Antibody variants against a Thermoproteaceae histidine kinase

Target histidine kinase sequence, possibly a single domain: MKAEILARKPPITATPDMRIKDVAKIMAERKIGLVVIVEKNQPDVAIGVVSERDVVRAVANNVDLNLPVKEIMSSPVITVEGEEPIWNVAKIMREHNIRHVVVTNKGKLYGVISIRDLVAEESVLKSLIEYGIPEEHRPSAD

Starting antibody Fv: VH: EVTLKESGPALVKPTQTLTLTCTFSGFSSSFSDISAGWIRQPPGKALEWLANILGNDRKFYNPSLKNRLTISKDTSKNQVVLTMTNMDPVDTATYYCARSENFIFNVWGQGTMVTVSS VL: DIQMTQSPSSLSASVGDRVTITCLASEDIYLDLAWYQQKPGKAPKLLIYAASYLQSGVPSRFSGSGSGTDYTLTISSLQPEDFATYYCQQYYYLPPTFGGGTKVEIK

Predicted complex (target, then binder):
Amino acid sequence: MKAEILARKPPITATPDMRIKDVAKIMAERKIGLVVIVEKNQPDVAIGVVSERDVVRAVANNVDLNLPVKEIMSSPVITVEGEEPIWNVAKIMREHNIRHVVVTNKGKLYGVISIRDLVAEESVLKSLIEYGIPEEHRPSAD
Amino acid sequence: EVTLKESGPALVKPTQTLTLTCTFSGFSSSFSDISAGWIRQPPGKALEWLANILGNDRKFYNPSLKNRLTISKDTSKNQVVLTMTNMDPVDTATYYCARSENFIFNVWGQGTMVTVSS
Amino acid sequence: DIQMTQSPSSLSASVGDRVTITCLASEDIYLDLAWYQQKPGKAPKLLIYAASYLQSGVPSRFSGSGSGTDYTLTISSLQPEDFATYYCQQYYYLPPTFGGGTKVEIK
């Protein structure tokens, strides 16, 4: 399966100057685990991402949630081209210990794939095990 | 063991809407997590994919069928339902439902023959 | 849409023969290929997924290979119960598409 088939589009976006708490509110209201950060004048260029984990980490470290979201965003953005196989998405999620991957089409922001999109696809997980994922990321044999 | 059974009319007149039902039984997981699809086969011809519904309720349709298709789940009845509008004699085929993973069809129903004629 | 071209369209072979069926995709499908067996009047049965992985309960005389656009199903020693039509299917692109089939007849 091509990655673009499972990608959810359009991605939910925010600008880097939006407050952390406002981005967290978007996540809660839209029931999403990732917001893509883009500049107002370049909506097709992902400059960062904010995950639920990033927000939780900010709270744990007593970060002022009135600060701009760029203060906690992850950059550079981990991406996959929409034409790549879906099992490469799952490999990237394991290698980087992330639950979402940004999908691009010819380098332009296209959508997002979550780990929930992959969990329903048991054969994808089996293929990851059998296609030689790096040993530090492989499930144990037992 | 998961088993699937298609049900619906054997004969449909041109322009009518076909509704097919696939009833699941013998599954060990929640029905809401099951992904399924519909595939048809005209007599003596190759298989053609129609639609899929995933465990997360995402829906995918064959674009060649010009928005004639609707797929849904009825979790209260353990059923996947396909509706196909504006039937034509060229739509005469055996219609299969199948459990899917990654658009691989790993368990199939027995199929139901649908004839479209005046 | 991705065209899947199977060859041959039919073949006859004896019990015990090695049978090879080929499937050509119009574009690279990145190993996202399944093989199905269909007996007359029956639903298809999944044999192989991801080009080379045997579905549970399928006899080991069935094997798959290939990459890119070129894929092969092999039956190492043909049995009487292997009389059927075989279909390849790609699931890399939407819509998933099937080959035209290869009818295997036992002499």

Binder residues carry H: for the heavy chain or L: for the light chain, and target residues have no prefix. Numbering is sequential along each chain and follows no antibody scheme.

The site centres on the target's N-terminal stretch, M1 to R8, with E83 and P85 by the light chain and the helical residues D117 and E121 by the heavy chain. All structures and binding outcomes here are computed, not measured.

1. Do H:L54N, H:R58F and L:Y93W disrupt the starting design's association with the target? In CDR-H2, H:L54 grazes L6 and E121, while H:R58 hydrogen-bonds to the backbone of I5, L6 and A7, lies against L6 and R8, and forms a salt bridge with D117. L:Y93 in CDR-L3 rests on K2. Yes, predicted association is severely disrupted, and the start remains the running best. No reliable pose emerges. Phenylalanine cannot replace arginine's polar bonds, a plausible cause, though the other mutations may contribute.

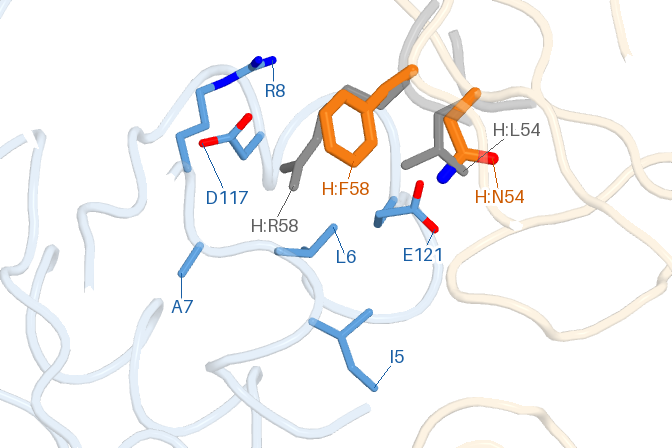
H:R58F and H:L54N are laid onto the earlier pose near I5, L6, D117 and E121, with old side chains gray, new ones orange and target residues blue. The close-ups each come from a single predicted structure, whose polar contacts are dashed; the discussion ignores those that don't recur across predictions.

2. Is binding stronger or weaker with H:F60P, H:F103Y and L:Y92A? H:F60 in CDR-H2 touches I5, and H:F103 in CDR-H3 touches M1. L:Y92 in CDR-L3 contacts M1, K2 and P85 and hydrogen-bonds to the backbones of K2 and E83. Binding is predicted to be much weaker, so the variant is dropped. Its placement is uncertain, but proline and alanine probably remove useful aromatic packing, and proline may also distort the backbone.

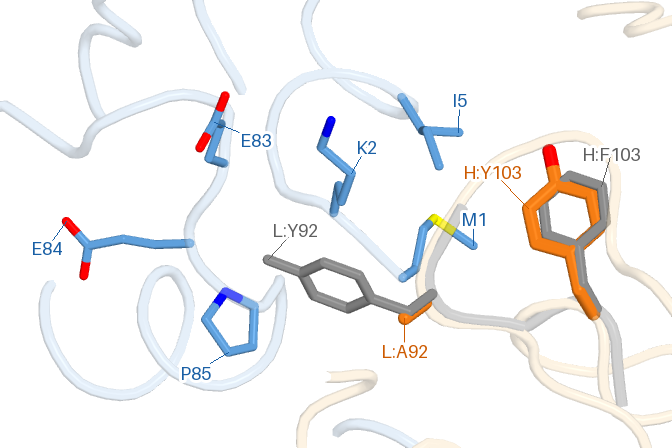
L:Y92A and H:F103Y are overlaid on the earlier pose beside M1, K2, E83 and P85.

3. Would H:E101G, L:Y30N and L:Y92K hurt the binder's grip? H:E101 in CDR-H3 skims E121, E122 and S123, L:Y30 in CDR-L1 leans on P85, and L:Y92 meets M1, K2, E83 and P85. Yes, the modelled grip weakens, and the start is retained. The new contacts cannot be assigned with confidence. Aromatic rings pack well against proline, so losing both tyrosines around P85 may be the cost.

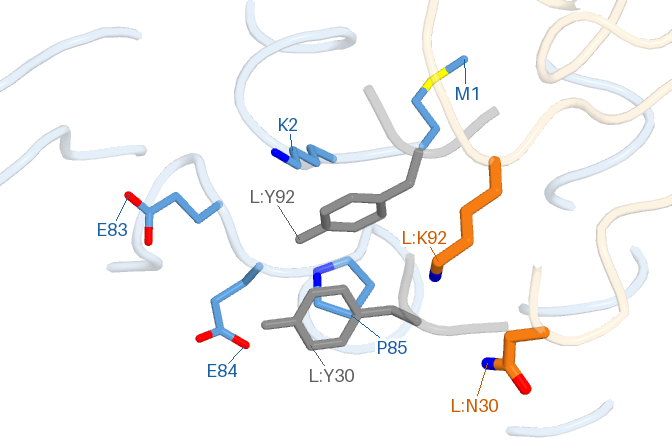
L:Y92K and L:Y30N are shown with M1, K2, E83 and P85.

4. What happens to binding with L:Y53I? This CDR-L2 tyrosine has no persistent contact with the target. Predicted binding increases, and the variant becomes the running best. Isoleucine makes no steady contact either, but the pose shifts: H:N102 in CDR-H3 now lies against I86, and both it and L:Y92 lose their packing with M1. These contacts do not clearly explain the gain.

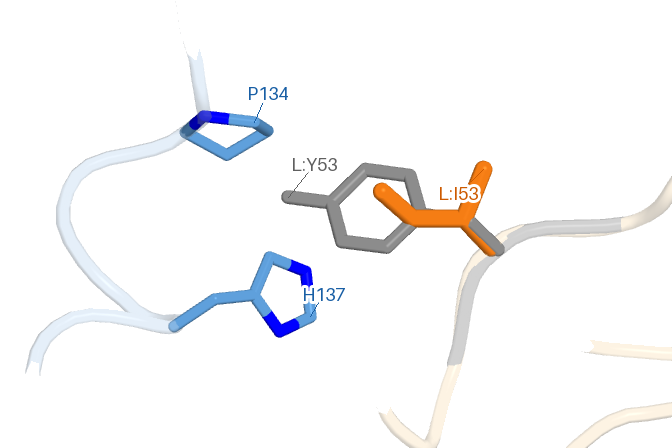
L:Y53I appears near P134 and H137, with the old binder laid onto the new pose.

5. Does the variant with L:L31G, L:D32A and L:S52K gain or lose affinity? In CDR-L1, L:L31 touches H137 and L:D32 hydrogen-bonds to the M1 backbone, while L:S52 in CDR-L2 has no stable partner. It loses a great deal of predicted affinity and is set aside. No dependable pose is found. Alanine cannot make aspartate's bond to M1 and glycine may loosen the loop, but neither effect is isolated.

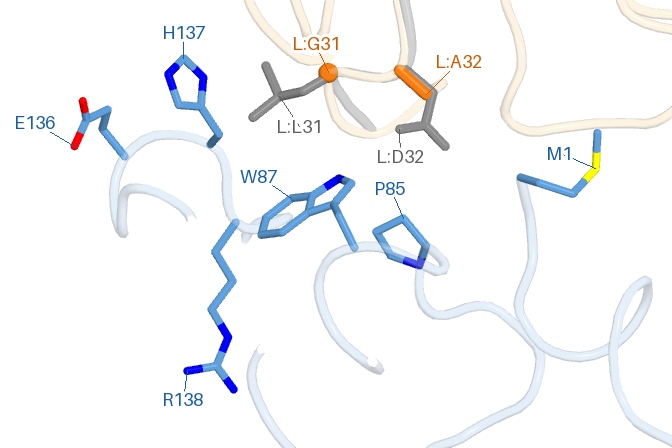
L:D32A and L:L31G are placed on the earlier pose near M1, W87 and H137.

6. Does L:S52K alone disrupt association? The serine it replaces makes no lasting target contact. No, computed association is about the same, and the running best keeps serine. In a shifted pose, the lysine reaches Y131 and L:Y49 meets S123, while H:N102 leaves I86 and H:R58 moves away from the like-charged R8. These changes may balance out. The result suggests that the CDR-L1 mutations drove the loss in variant 5.

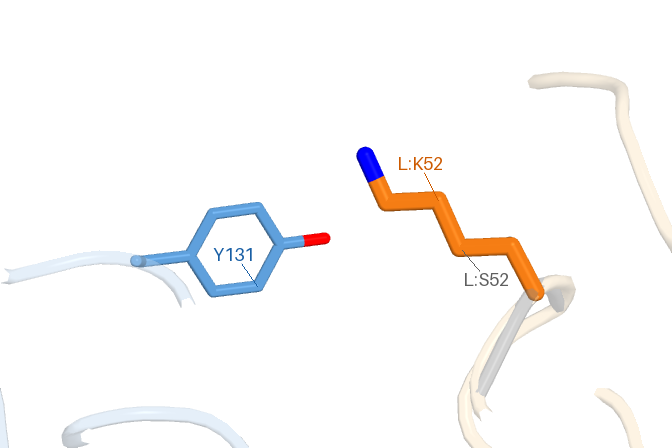
L:S52K is shown beside Y131, with the old binder superimposed on the new pose.

7. Which word fits binding with H:F103W, L:L31N and L:Y92H, stronger or weaker? H:F103 rests on M1 and L:L31 on H137, while L:Y92 contacts K2, E83 and P85. The prediction is stronger, and all three mutations join L:Y53I in the running best. H:W103 spans M1 and L6, and L:N31 has no steady contact. L:H92 keeps the hydrogen bonds to the K2 and E83 backbones and the packing with K2 and P85. As the pose shifts, H:N102 gains a hydrogen bond to the M1 backbone and L:Y93 gains one to E83. The larger tryptophan ring may cover the hydrophobic patch better, though the gain belongs to the whole set.

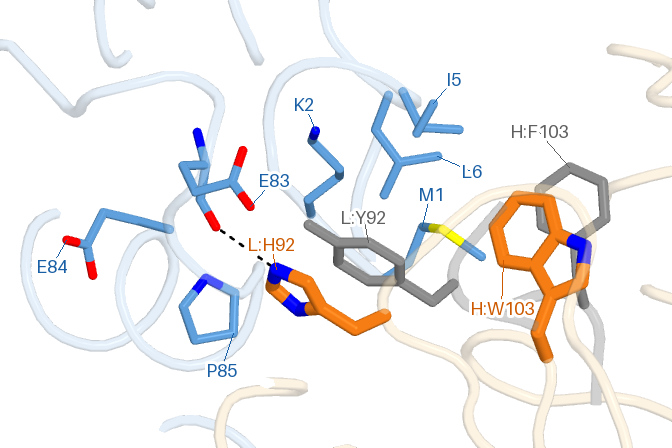
L:Y92H and H:F103W are shown among M1, K2, L6, E83 and P85.

8. Would H:R58L, H:F60L and L:I53Q loosen the binder's grip? H:R58 now hydrogen-bonds to the I5 and L6 backbone and lies against L6, H:F60 covers I5, and L:I53 only brushes Y131. Yes, the grip is expected to weaken sharply, so the running best stands. The variant has no trustworthy pose. Leucine offers neither arginine's hydrogen bonds nor phenylalanine's flat face, which probably costs CDR-H2 its hold.

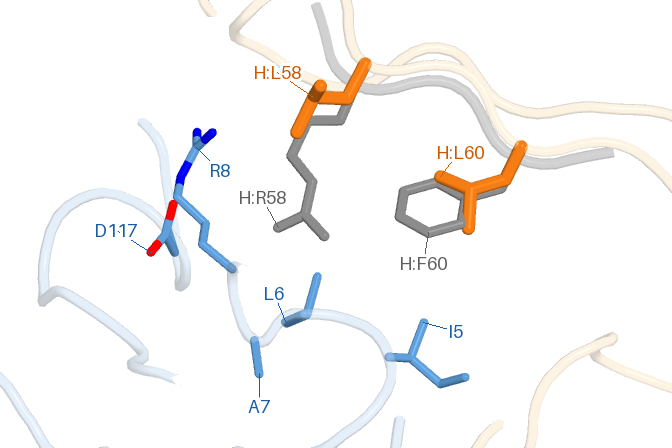
H:R58L and H:F60L are laid onto the earlier pose beside I5, L6, R8 and D117.

9. How does binding respond to H:S29G, H:F60I and L:H92Y? H:S29 in CDR-H1 has no regular target contact, H:F60 sits on I5, and L:H92 engages K2, E83 and P85. Modelled binding falls steeply, and nothing is carried forward. The new interface is unresolved. Earlier running bests accommodate L:Y92, so suspicion falls more on the branched isoleucine fitting poorly against I5, or on glycine making CDR-H1 too flexible.

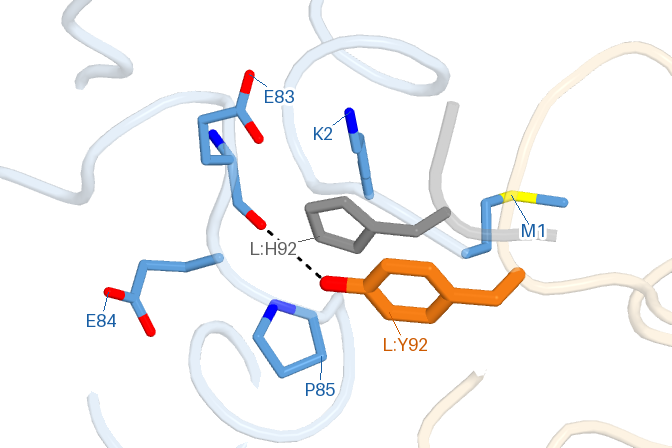
L:H92Y is shown with M1, K2, E83 and P85.

10. Does H:S29R gain or lose affinity for the target? The original serine has no consistent partner there. Neither: predicted affinity is essentially unchanged, and the mutation is not kept. Arginine also finds no steady contact, suggesting that this position lies outside the working interface.

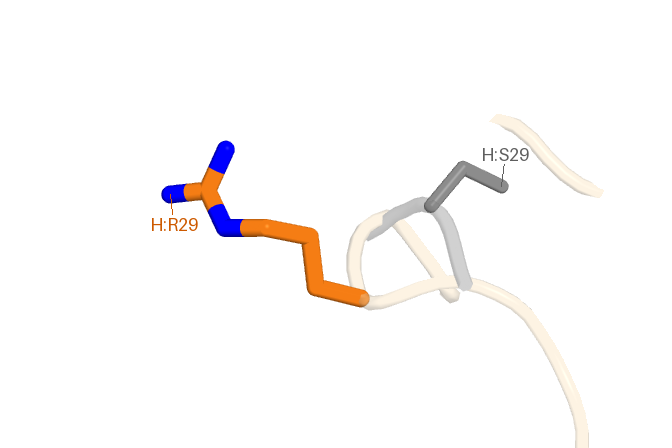
H:S29R is shown with the old binder laid onto the new pose and no target residue close enough to draw.

11. Do H:R58Y, H:F60Y and L:Y91R disrupt association? The two heavy-chain residues hold I5 and L6, and L:Y91 in CDR-L3 makes a backbone-to-backbone hydrogen bond with M1. Yes, computed association is heavily disrupted, leaving the running best in place. No convincing pose results. Tyrosine probably cannot reproduce the bonding of H:R58, and an arginine at L:91 could disturb the loop beside M1. The effect of the added hydroxyl at H:60 cannot be separated from these.

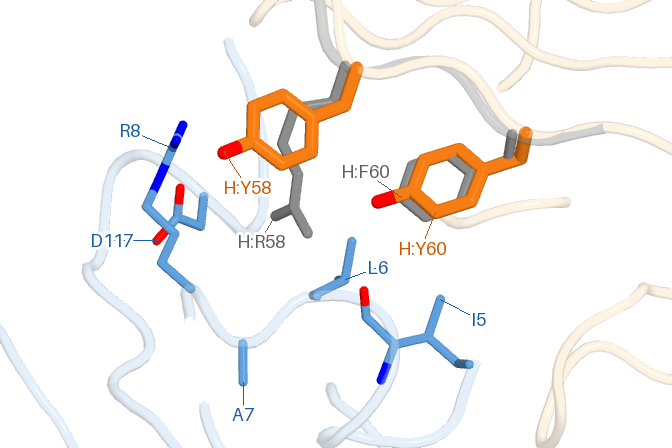
H:R58Y and H:F60Y are overlaid on the earlier pose near I5, L6, R8 and D117.

12. Is binding stronger or weaker with L:S56T? This CDR-L2 serine makes no sustained contact with the target. Predicted binding is about equal, so serine stays. Threonine also lacks a steady partner, and its extra methyl group probably has little to act on.

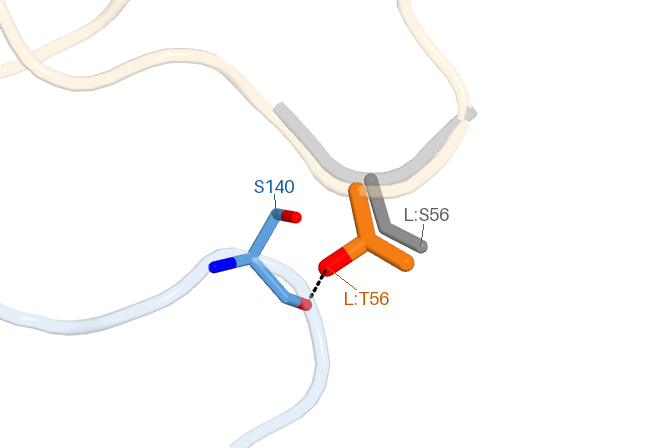
L:S56T appears near S140, with the old binder placed on the new pose.

13. Would H:R58D, L:Y49M and L:H92Y hurt the grip? H:R58 bonds to the I5 and L6 backbone near R8, the framework residue L:Y49 has no stable contact, and L:H92 meets K2, E83 and P85. Yes, the predicted grip is far weaker, and the variant is discarded. It cannot be placed reliably. Aspartate might seem a good match for R8, but it is short and cannot donate hydrogen bonds to backbone carbonyls. That loss is a likely cause, although the framework mutation may also matter.

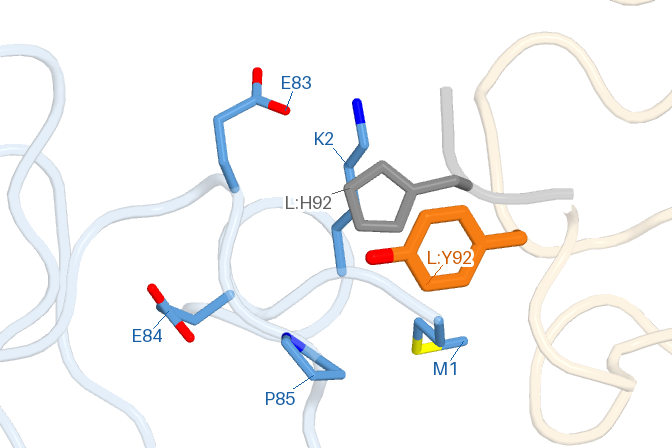
L:H92Y is drawn beside M1, K2, E83 and P85.

14. What happens to binding with L:S52K, L:H92Y and L:Y93D? L:S52 has no steady partner, L:H92 contacts K2, E83 and P85, and L:Y93 lies against K2 and E83 and hydrogen-bonds to the latter. Predicted binding increases, making this the running best. In the shifted pose, L:K52 rests on P134 and forms a salt bridge with E136, while L:D93 packs against K2 and forms a salt bridge with it. L:Y92 touches K2 and E83 and keeps the hydrogen bonds to their backbones. Complementary charges plausibly help, but L:S52K alone is neutral in an earlier background, so no single mutation can take the credit.

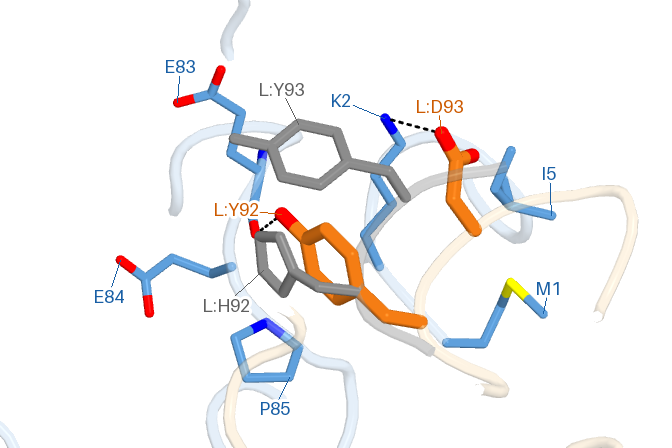
L:H92Y and L:Y93D are shown with M1, K2, I5, E83 and P85.

Variant 14 is the overall best, with a confidently modelled interface and far better predicted binding than the start. It carries H:F103W, L:L31N, L:S52K, L:Y53I and L:Y93D, with L:92 back to its original tyrosine.

Final sequence: VH: EVTLKESGPALVKPTQTLTLTCTFSGFSSSFSDISAGWIRQPPGKALEWLANILGNDRKFYNPSLKNRLTISKDTSKNQVVLTMTNMDPVDTATYYCARSENWIFNVWGQGTMVTVSS VL: DIQMTQSPSSLSASVGDRVTITCLASEDIYNDLAWYQQKPGKAPKLLIYAAKILQSGVPSRFSGSGSGTDYTLTISSLQPEDFATYYCQQYYDLPPTFGGGTKVEIK

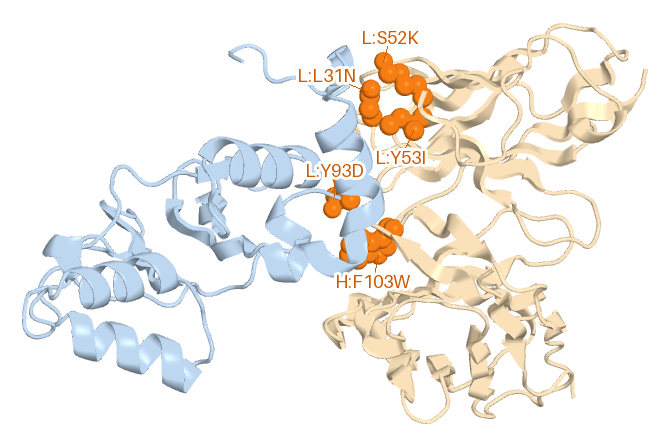
The whole final complex shows the target in pale blue, the binder in pale orange and the side chains that differ from the start as orange spheres.

The predictions favor a binder that holds the target's N-terminal backbone with hydrogen bonds. Arginine at H:58 serves I5 and L6, aspartate at L:32 and asparagine at H:102 serve M1, and the backbone of L:91 and L:92 pairs with M1 and K2. Large hydrophobic side chains surround these bonds: phenylalanine at H:60 against I5, tryptophan at H:103 across M1 and L6, leucine at L:94 against M1 and I5, and tyrosine at L:30 against P85.

At L:92, the predictions favor a ring that can hydrogen-bond, either tyrosine or histidine. The best model also pairs aspartate at L:93 with K2 and lysine at L:52 with E136. Isoleucine is preferred to tyrosine at L:53 for unclear reasons, while H:S29R and L:S56T make little difference.

The predictions argue against replacing H:R58, H:F60 or L:D32, or removing the ring at L:92. Every variant that does so fares worse, though each also carries other mutations.